Biochemist: The target is a polyketide cyclase from Intrasporangiaceae, possibly a single domain of it: MFTLTRESALPPAELWQRLAALGDHADSVPLTTTIADPGAPAPGWRFTARTALGPLRFDDSMFVEEWEPPRRWRVRKTGFLKGWAEAVVTPTAGGSRLTWTEELWFELPGLTGVTRRVGDVLGPLIFGPVVNRLARADR

The starting binder is a nanobody: EVQLVESGGGQVETGGSLRLSCQASGSTSSIEVMAWFRQRPGKEREFVATIDIGSGSTTYGSSVKGRFTISRDNAKSTVYLQMNSLKPEDTAVYYCYAELKKGQSWGQGTQVTVSS

Folding the sequences together gives this model.
């Protein structure tokens, strides 16, 4: 697994609002739309990030394991990528801190452990920009 | 479609153990993940445990880690929840959950009651 930590000038409540908008995260990712259950996130609530690259379509399906507003959530990844992601908001003197912890793998028979190690190395590169965007206080 | 049937609920004294079972039927090859959730009296539903069907990877809620064990028997399309060192706060309706390639399925729930 890997952990990304970012300091943010956002107040904790505002950072939480961005993180809690699981159905709206596609707005920050090109070519991606979100398909989500009705209502607000809660344990068992599902969502899918669908990315389209011409005729190719990639669904990254997830469901909420833990939902602890206003500071923490955890989701289970069940689609193309397997694993889980956790986001934690901590108040700081300068605003807030986002702690993002994630484990990723692909299902490859006999090689799932290897893909998990690859996820540990590549995951920060893939999710670093996402976490940076969520933590940025731009106007 | 997938149907889920829980069993093994009941009443047990504090410190005791129970094993819940959840048998899946129907299009069971579509199951990606199975999990247990519970709803305690007057509380929102909460996460208990998850098992990835392909890899066998497991995750536990903080209140049950070290006491509960999720396991699977893929040949029987069944997952289990071994609950040890039970406490009164574990009293809840326990729901089996399956995440499918498309969609999800919930069991009807089984009552677990832990007496003092």
């Amino acid at each position: 697994m890997f952990t990304l930590t970012r300091e943010s000038a956002l107040p904790p409540a505002e950072l939480w609002q961005r993180l809690a908008a699981l159905g709206d995260h596609a707005d920050s990712v090109p070519l991606t739309t979100t398909i989500a259950d009705p209502g607000a996130p809660a344990p068992g609530w599902r969502f899918t990030a669908r990315t389209a690259l011409g005729p190719l379509r990639f669904d990254d399906s997830m469901f909420v394991e833990e939902w602890e507003p206003p500071r923490r959530w955890r989701v289970r990844k069940t689609g193309f990528l397997k694993g889980w992601a956790e986001a934690v908001v901590t108040p700081t003197a300068g605003g807030s801190r986002l702690t993002w912890t994630e484990e990723l793998w692909f299902e490859l028979p006999g090689l799932t452990g290897v893909t998990r190690r690859v996820g540990d190395v590549l995951g920060p590169l893939i999710f670093g920009p996402v976490v940076n965007r969520l933590a940025r206080a731009d106007r | 479609e997938v149907q889920l049937v829980e069993s093994g609920g009941g009443q047990v004294e504090t410190g005791g153990s129970l094993r819940l079972s959840c048998q899946a039927s129907g299009s069971t090859s579509s199951i990606e993940v199975m999990a247990w959730f519970r709803q305690r009296p007057g509380k929102e539903r909460e996460f208990v445990a998850t098992i990835d069907i392909g890899s066998g990877s497991t995750t536990y809620g903080s209140s049950v880690k070290g006491r509960f064990t999720i396991s699977r028997d893929n040949a029987k399309s069944t997952v289990y929840l071994q609950m040890n060192s039970l406490k009164p706060e574990d009293t809840a309706v326990y729901y089996c959950y399956a995440e499918l390639k498309k969609g999800q399925s919930w069991g009807q729930g089984t009552q677990v009651t832990v007496s003092s």

Where do they meet?

Structural biologist: The structures are modelled, so every effect on binding is a prediction, not a measurement. Numbering runs sequentially along each chain, without an antibody scheme. The site lies mostly on the target's strands, where F63 and T78 sit among charged residues, including R46, E65, R74, R76 and K82. All three nanobody CDRs take part, as do framework residues.

Biochemist: G54E with E99I would impair recognition of the target. True?

Structural biologist: True, predicted recognition is greatly impaired. In the parent sequence, CDR3's E99 rests against target R46, F63 and T78, while CDR2's G54 grazes target E107. This design has no reliable pose. Removing an acid near R46 or adding one near E107 could each be responsible.

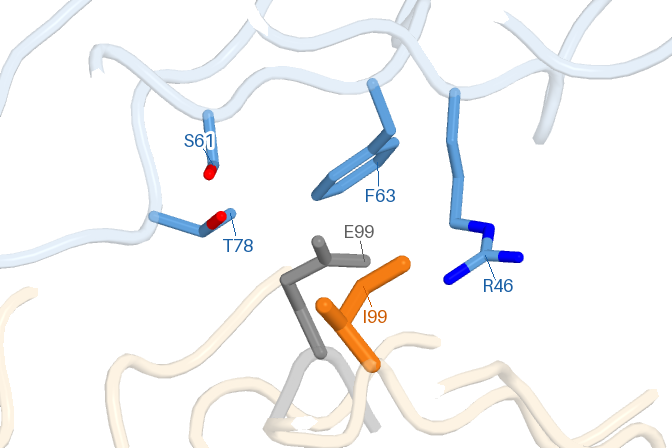
E99I beside target R46, F63 and T78, with the old side chain gray, the new one orange and target residues blue. Only one of the repeated predictions is pictured each time, with dashes for its possible hydrogen bonds; some don't hold up in repeat predictions, and the text doesn't count them.

Biochemist: With G54F and T59W, does the binder become less sticky?

Structural biologist: No, it is predicted to be about equally sticky. In CDR2, F54 leans on target E107, while W59 keeps threonine's contact with target R74 but loses its hydrogen bond to R76. The backbone of binder G103 gains a bond to target R46. Gains and losses may cancel, and the parent sequence stays.

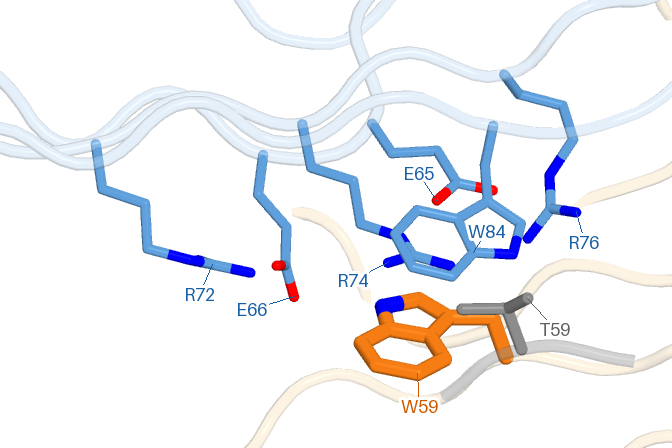
T59W near target E65, R74 and R76.

Biochemist: How do D52R and Y97S affect recognition?

Structural biologist: Predicted recognition suffers badly, and no dependable pose emerges. CDR2's D52 originally lies against target W105, close to E107, and CDR3's Y97 against target F63. Arginine might suit E107, but it brings bulk and positive charge near target K82, while serine gives up an aromatic contact. Either could hurt.

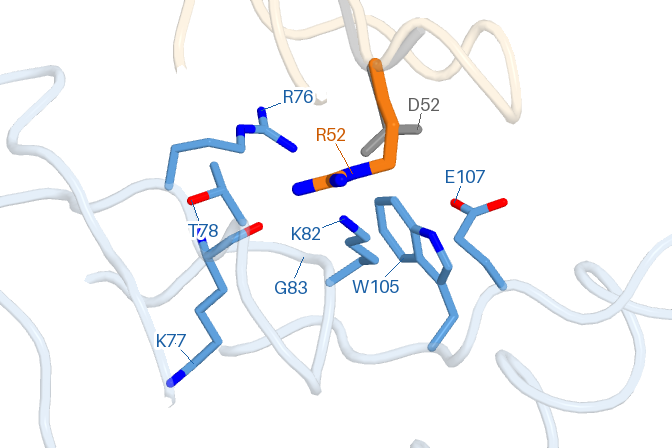
D52R laid onto the parent's pose, near target K82, W105 and E107.

Biochemist: Does the design with E99D and G103R hold on as well as before?

Structural biologist: Yes, and far better in the model, so it becomes the parent sequence. Binder D99 keeps glutamate's contacts and adds a salt bridge to target R46 and a hydrogen bond to T78. The shorter side chain seems to position its carboxylate better. CDR3's R103 only brushes R46, as glycine does. Binder D52 also gains a salt bridge to target K82, and binder Y97 bonds to the target's G44 backbone. The contacts point to D99, but the two substitutions are not separated.

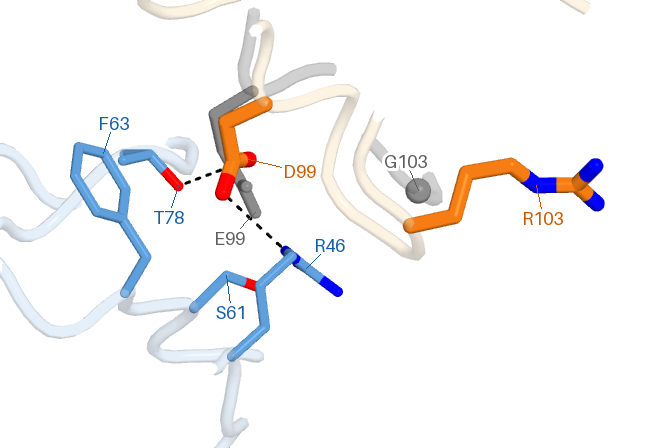
E99D and G103R with target R46, F63 and T78.

Biochemist: V33T would impair recognition. True?

Structural biologist: True, computed recognition is impaired. At this CDR1 position, both valine and threonine touch target F63 and T78, but a hydroxyl probably suits the phenyl ring less than a methyl does. Binder E32 also loses its salt bridge to target K82, and binder F37 its contact with target G44.

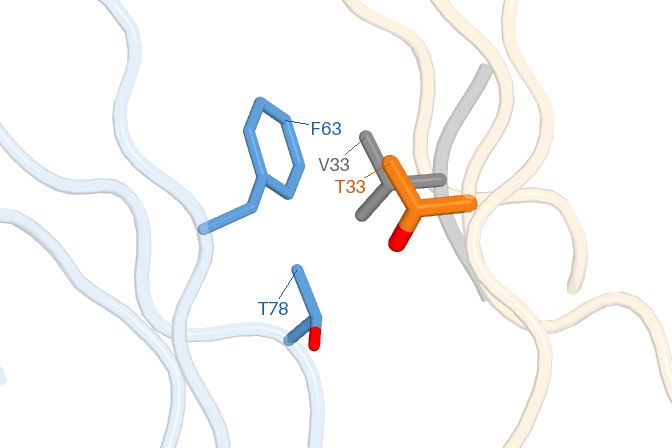
V33T against target F63 and T78.

Biochemist: Do V33F and D99W make the binder less sticky?

Structural biologist: Yes, much less sticky by prediction, with no trustworthy pose. Binder V33 and D99 both fit against target F63 and T78. Two large rings probably crowd that patch, and tryptophan cannot replace the salt bridge to target R46.

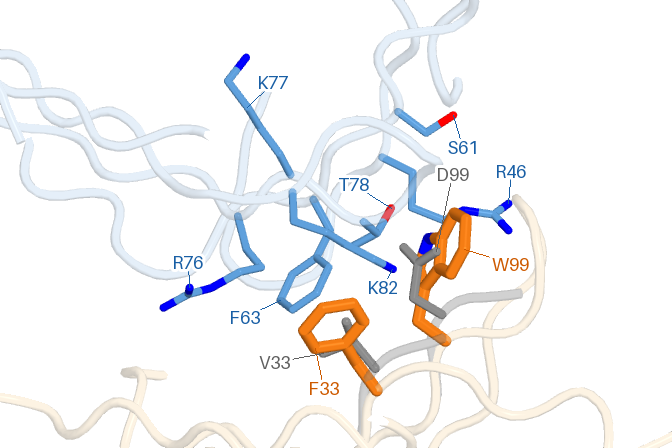
V33F and D99W around target R46, F63 and T78.

Biochemist: Help me understand the effect of D99L with Q104N.

Structural biologist: Modelled recognition suffers greatly. Binder L99 still touches target R46 and T78, but loses the salt bridge, the hydrogen bond and the F63 contact. In CDR3, the shorter N104 keeps glutamine's bond to the target's G44 backbone but not the one to target D37. Lost polar pairings are a likely cause.

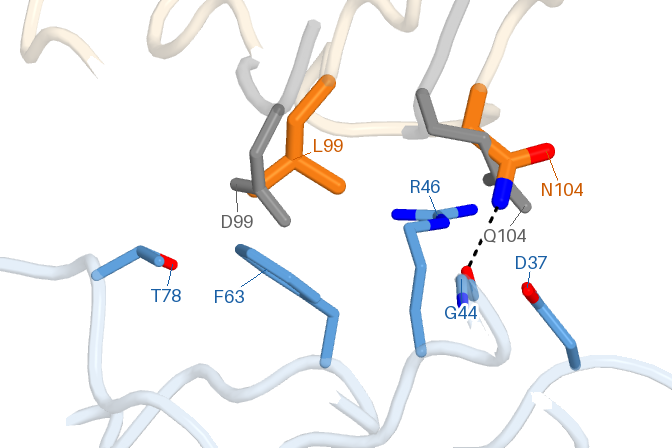
D99L and Q104N with target D37, G44, R46 and T78.

Biochemist: With Y97H and K102Q, does it hold on just as well?

Structural biologist: No, it is expected to hold far less well. Binder H97 still meets target F63 but lacks tyrosine's packing and hydrogen bond at G44, perhaps for want of reach. Binder Q104 loses its G44 bond too. CDR3's Q102 keeps a backbone bond to target R46 and removes a positive charge near target R50, apparently without compensating.

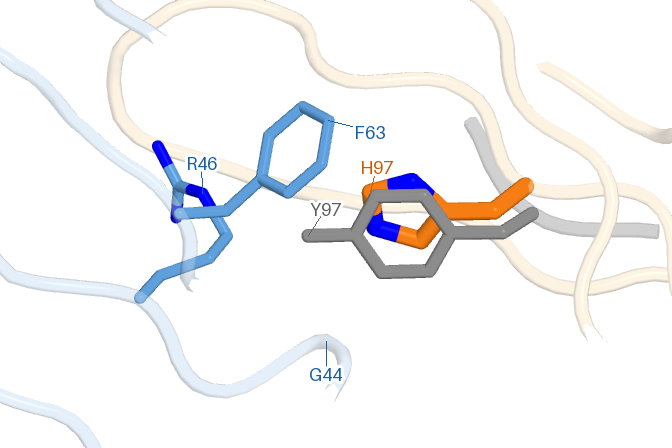
Y97H beside target G44, R46 and F63.

Biochemist: D99F alone would impair recognition. True?

Structural biologist: True, predicted recognition falls sharply, leaving no convincing pose. This isolates binder position 99: a bulky nonpolar ring seems a poor replacement for a small acid that pairs with target R46 and T78, even with F63 next door.

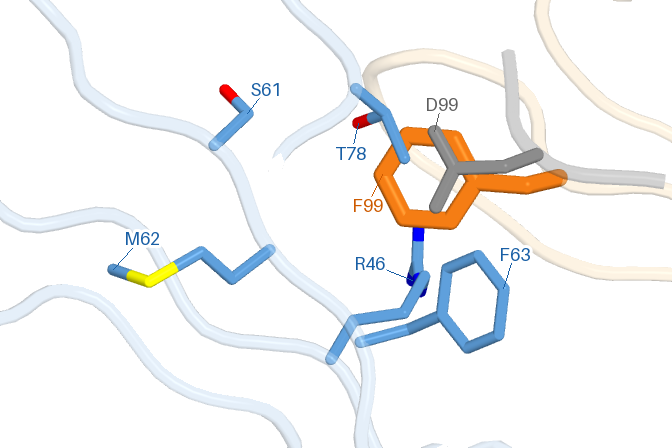
D99F among target R46, F63 and T78.

Biochemist: Is the V33R design less sticky?

Structural biologist: Yes, far less in the prediction, and its placement is uncertain. The binder's compact valine sits against target F63 and T78. Arginine is probably too long there, and brings a like charge toward target R76.

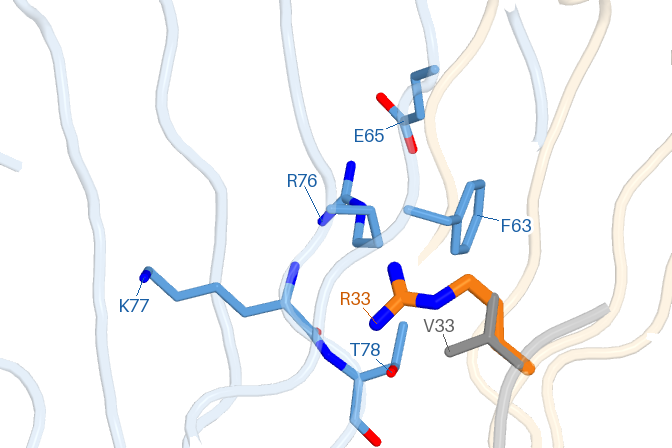
V33R laid onto the parent's pose, near target F63, R76 and T78.

Biochemist: What do R103S and Q104I do to recognition?

Structural biologist: It suffers heavily in the model, with no settled pose. Binder R103 hardly meets target R46, whereas binder Q104 rests on it and hydrogen-bonds to target D37 and the G44 backbone. Isoleucine's side chain cannot make those bonds, though losing the arginine may matter too.

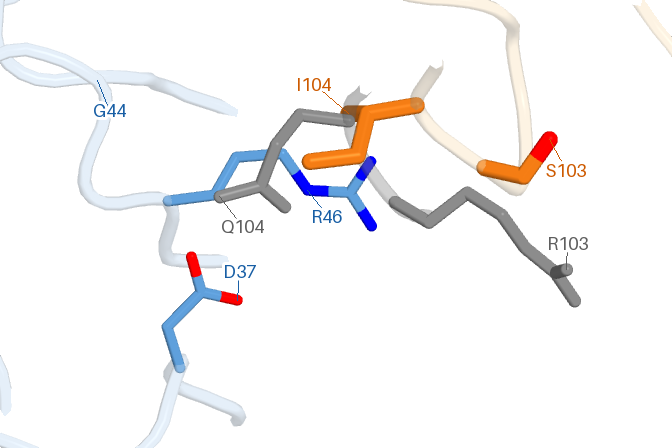
R103S and Q104I near target D37, G44 and R46.

Biochemist: Does the I31G design hold on as well as before?

Structural biologist: Yes, and it is predicted to hold better, becoming the parent sequence. CDR1's I31 has no lasting target contact, whereas G31 bonds through its backbone to target K82, perhaps because the loop can settle differently. Binder T59 gains a hydrogen bond to target R74, although binder E32 loses its bridge to target K82 and binder Y97 its contacts with target G44.

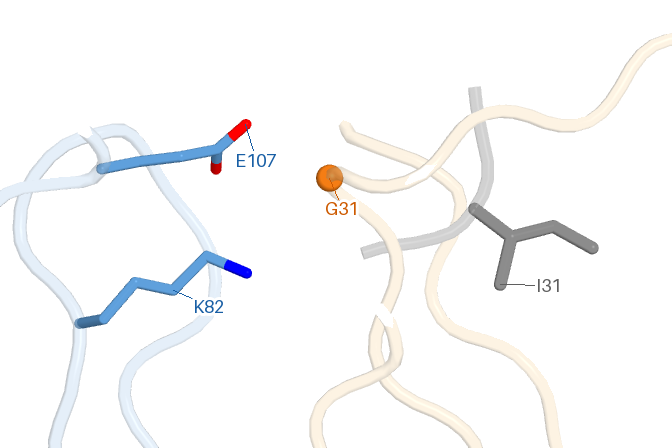
I31G near target K82 and E107, with the old binder laid onto the new pose.

Biochemist: D99N with R103S would impair recognition. True?

Structural biologist: True, modelled recognition is impaired. Binder N99 keeps the hydrogen bond to target T78 and touches F63, but the neutral amide forms no salt bridge with R46. Binder position 103 only skims R46 either way, so the lost acid is the likelier cause.

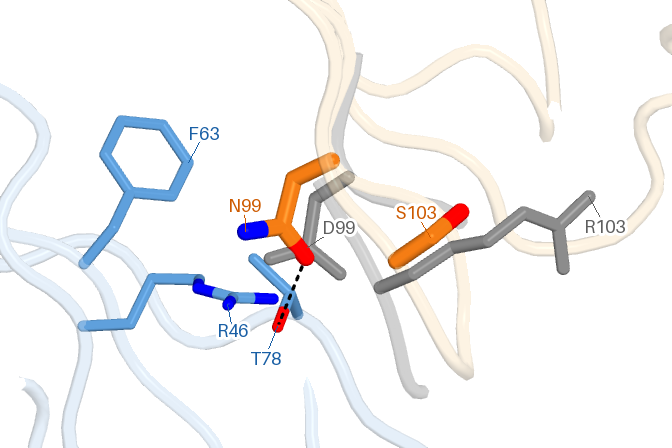
D99N and R103S with target R46, F63 and T78.

Biochemist: With G31Q and T59E, does the binder become less sticky?

Structural biologist: Yes, less sticky by prediction. Binder Q31 keeps the backbone bond to target K82. Binder E59 trades threonine's hydrogen bonds to target R74 and R76 for a salt bridge to R74. That may be a poor exchange, or glycine's flexibility may be missed.

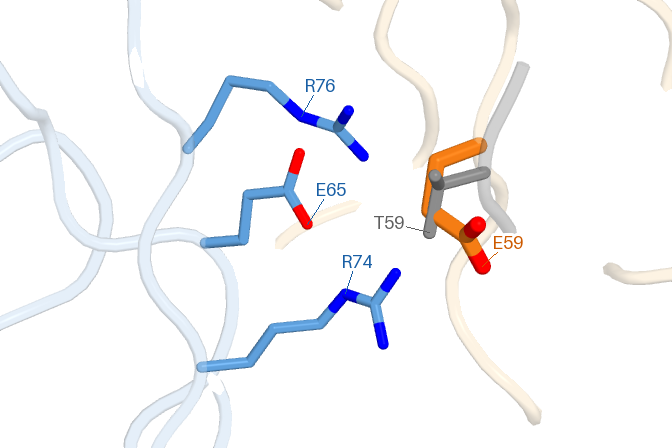
T59E beside target E65, R74 and R76.

Biochemist: I wonder how D52G and T59R affect recognition.

Structural biologist: Computed recognition suffers severely, and no pose is credible. Glycine removes binder D52's salt bridge to target K82, while arginine puts a positive charge where binder T59 bonds to target R74 and R76. Both plausibly spoil the charge match.

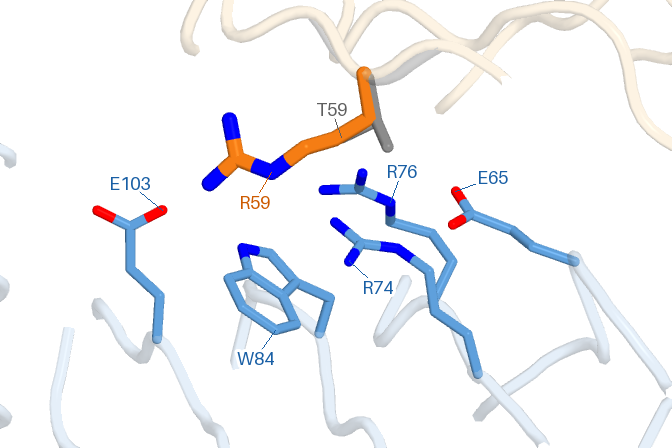
T59R laid onto the parent's pose, near target E65, R74 and R76.

Biochemist: Does it hold on as well with T59S and L100S?

Structural biologist: Yes, and even better in the model, so both are kept. Binder S59 gives up target R74, retains the hydrogen bond to R76 and adds one to E65. Binder S57 also bonds to target R76, and the binder's G31 backbone to target E107. CDR3's position 100 makes no steady contact as leucine or serine, though it could influence the loop's shape.

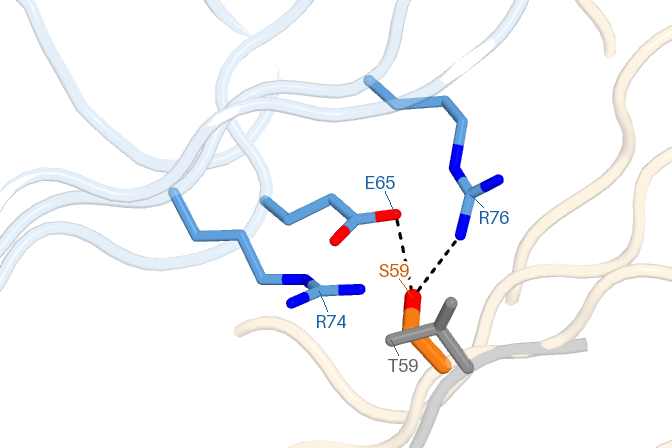
T59S with target E65, R74 and R76.

Biochemist: Which design comes out best overall?

Structural biologist: That one, carrying I31G, T59S, E99D, L100S and G103R. Its interface is confidently modelled, and it is predicted to bind far better than the start: EVQLVESGGGQVETGGSLRLSCQASGSTSSGEVMAWFRQRPGKEREFVATIDIGSGSTSYGSSVKGRFTISRDNAKSTVYLQMNSLKPEDTAVYYCYADSKKRQSWGQGTQVTVSS

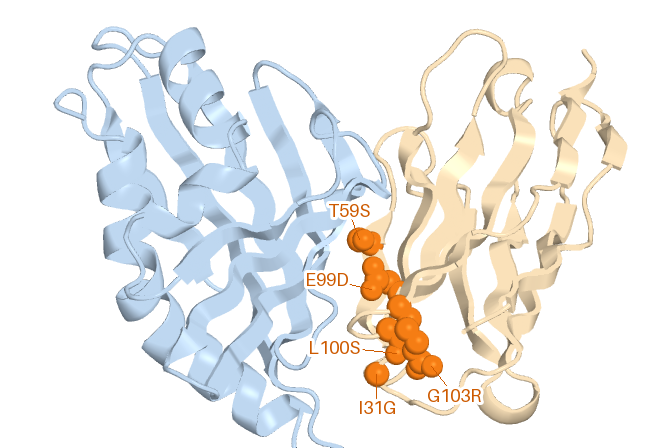
The final complex, with the target pale blue, the binder pale orange and side chains that differ from the start as orange spheres.

Biochemist: What does this target want from a binder?

Structural biologist: The predictions favor a short acid at binder position 99, pairing with target R46 and T78, and a compact nonpolar valine at binder 33, against target F63. They also favor glycine at binder 31, its backbone near target K82, and a small hydroxyl side chain at binder 59, reaching target E65 and R76. The binder's acidic D52, aromatic Y97 and polar Q104 look worth keeping, though that evidence comes from paired substitutions. The predictions argue against bulk or loss of charge at binder 99, polar or large residues at 33, and probably new positive charges facing target R74, R76 and K82.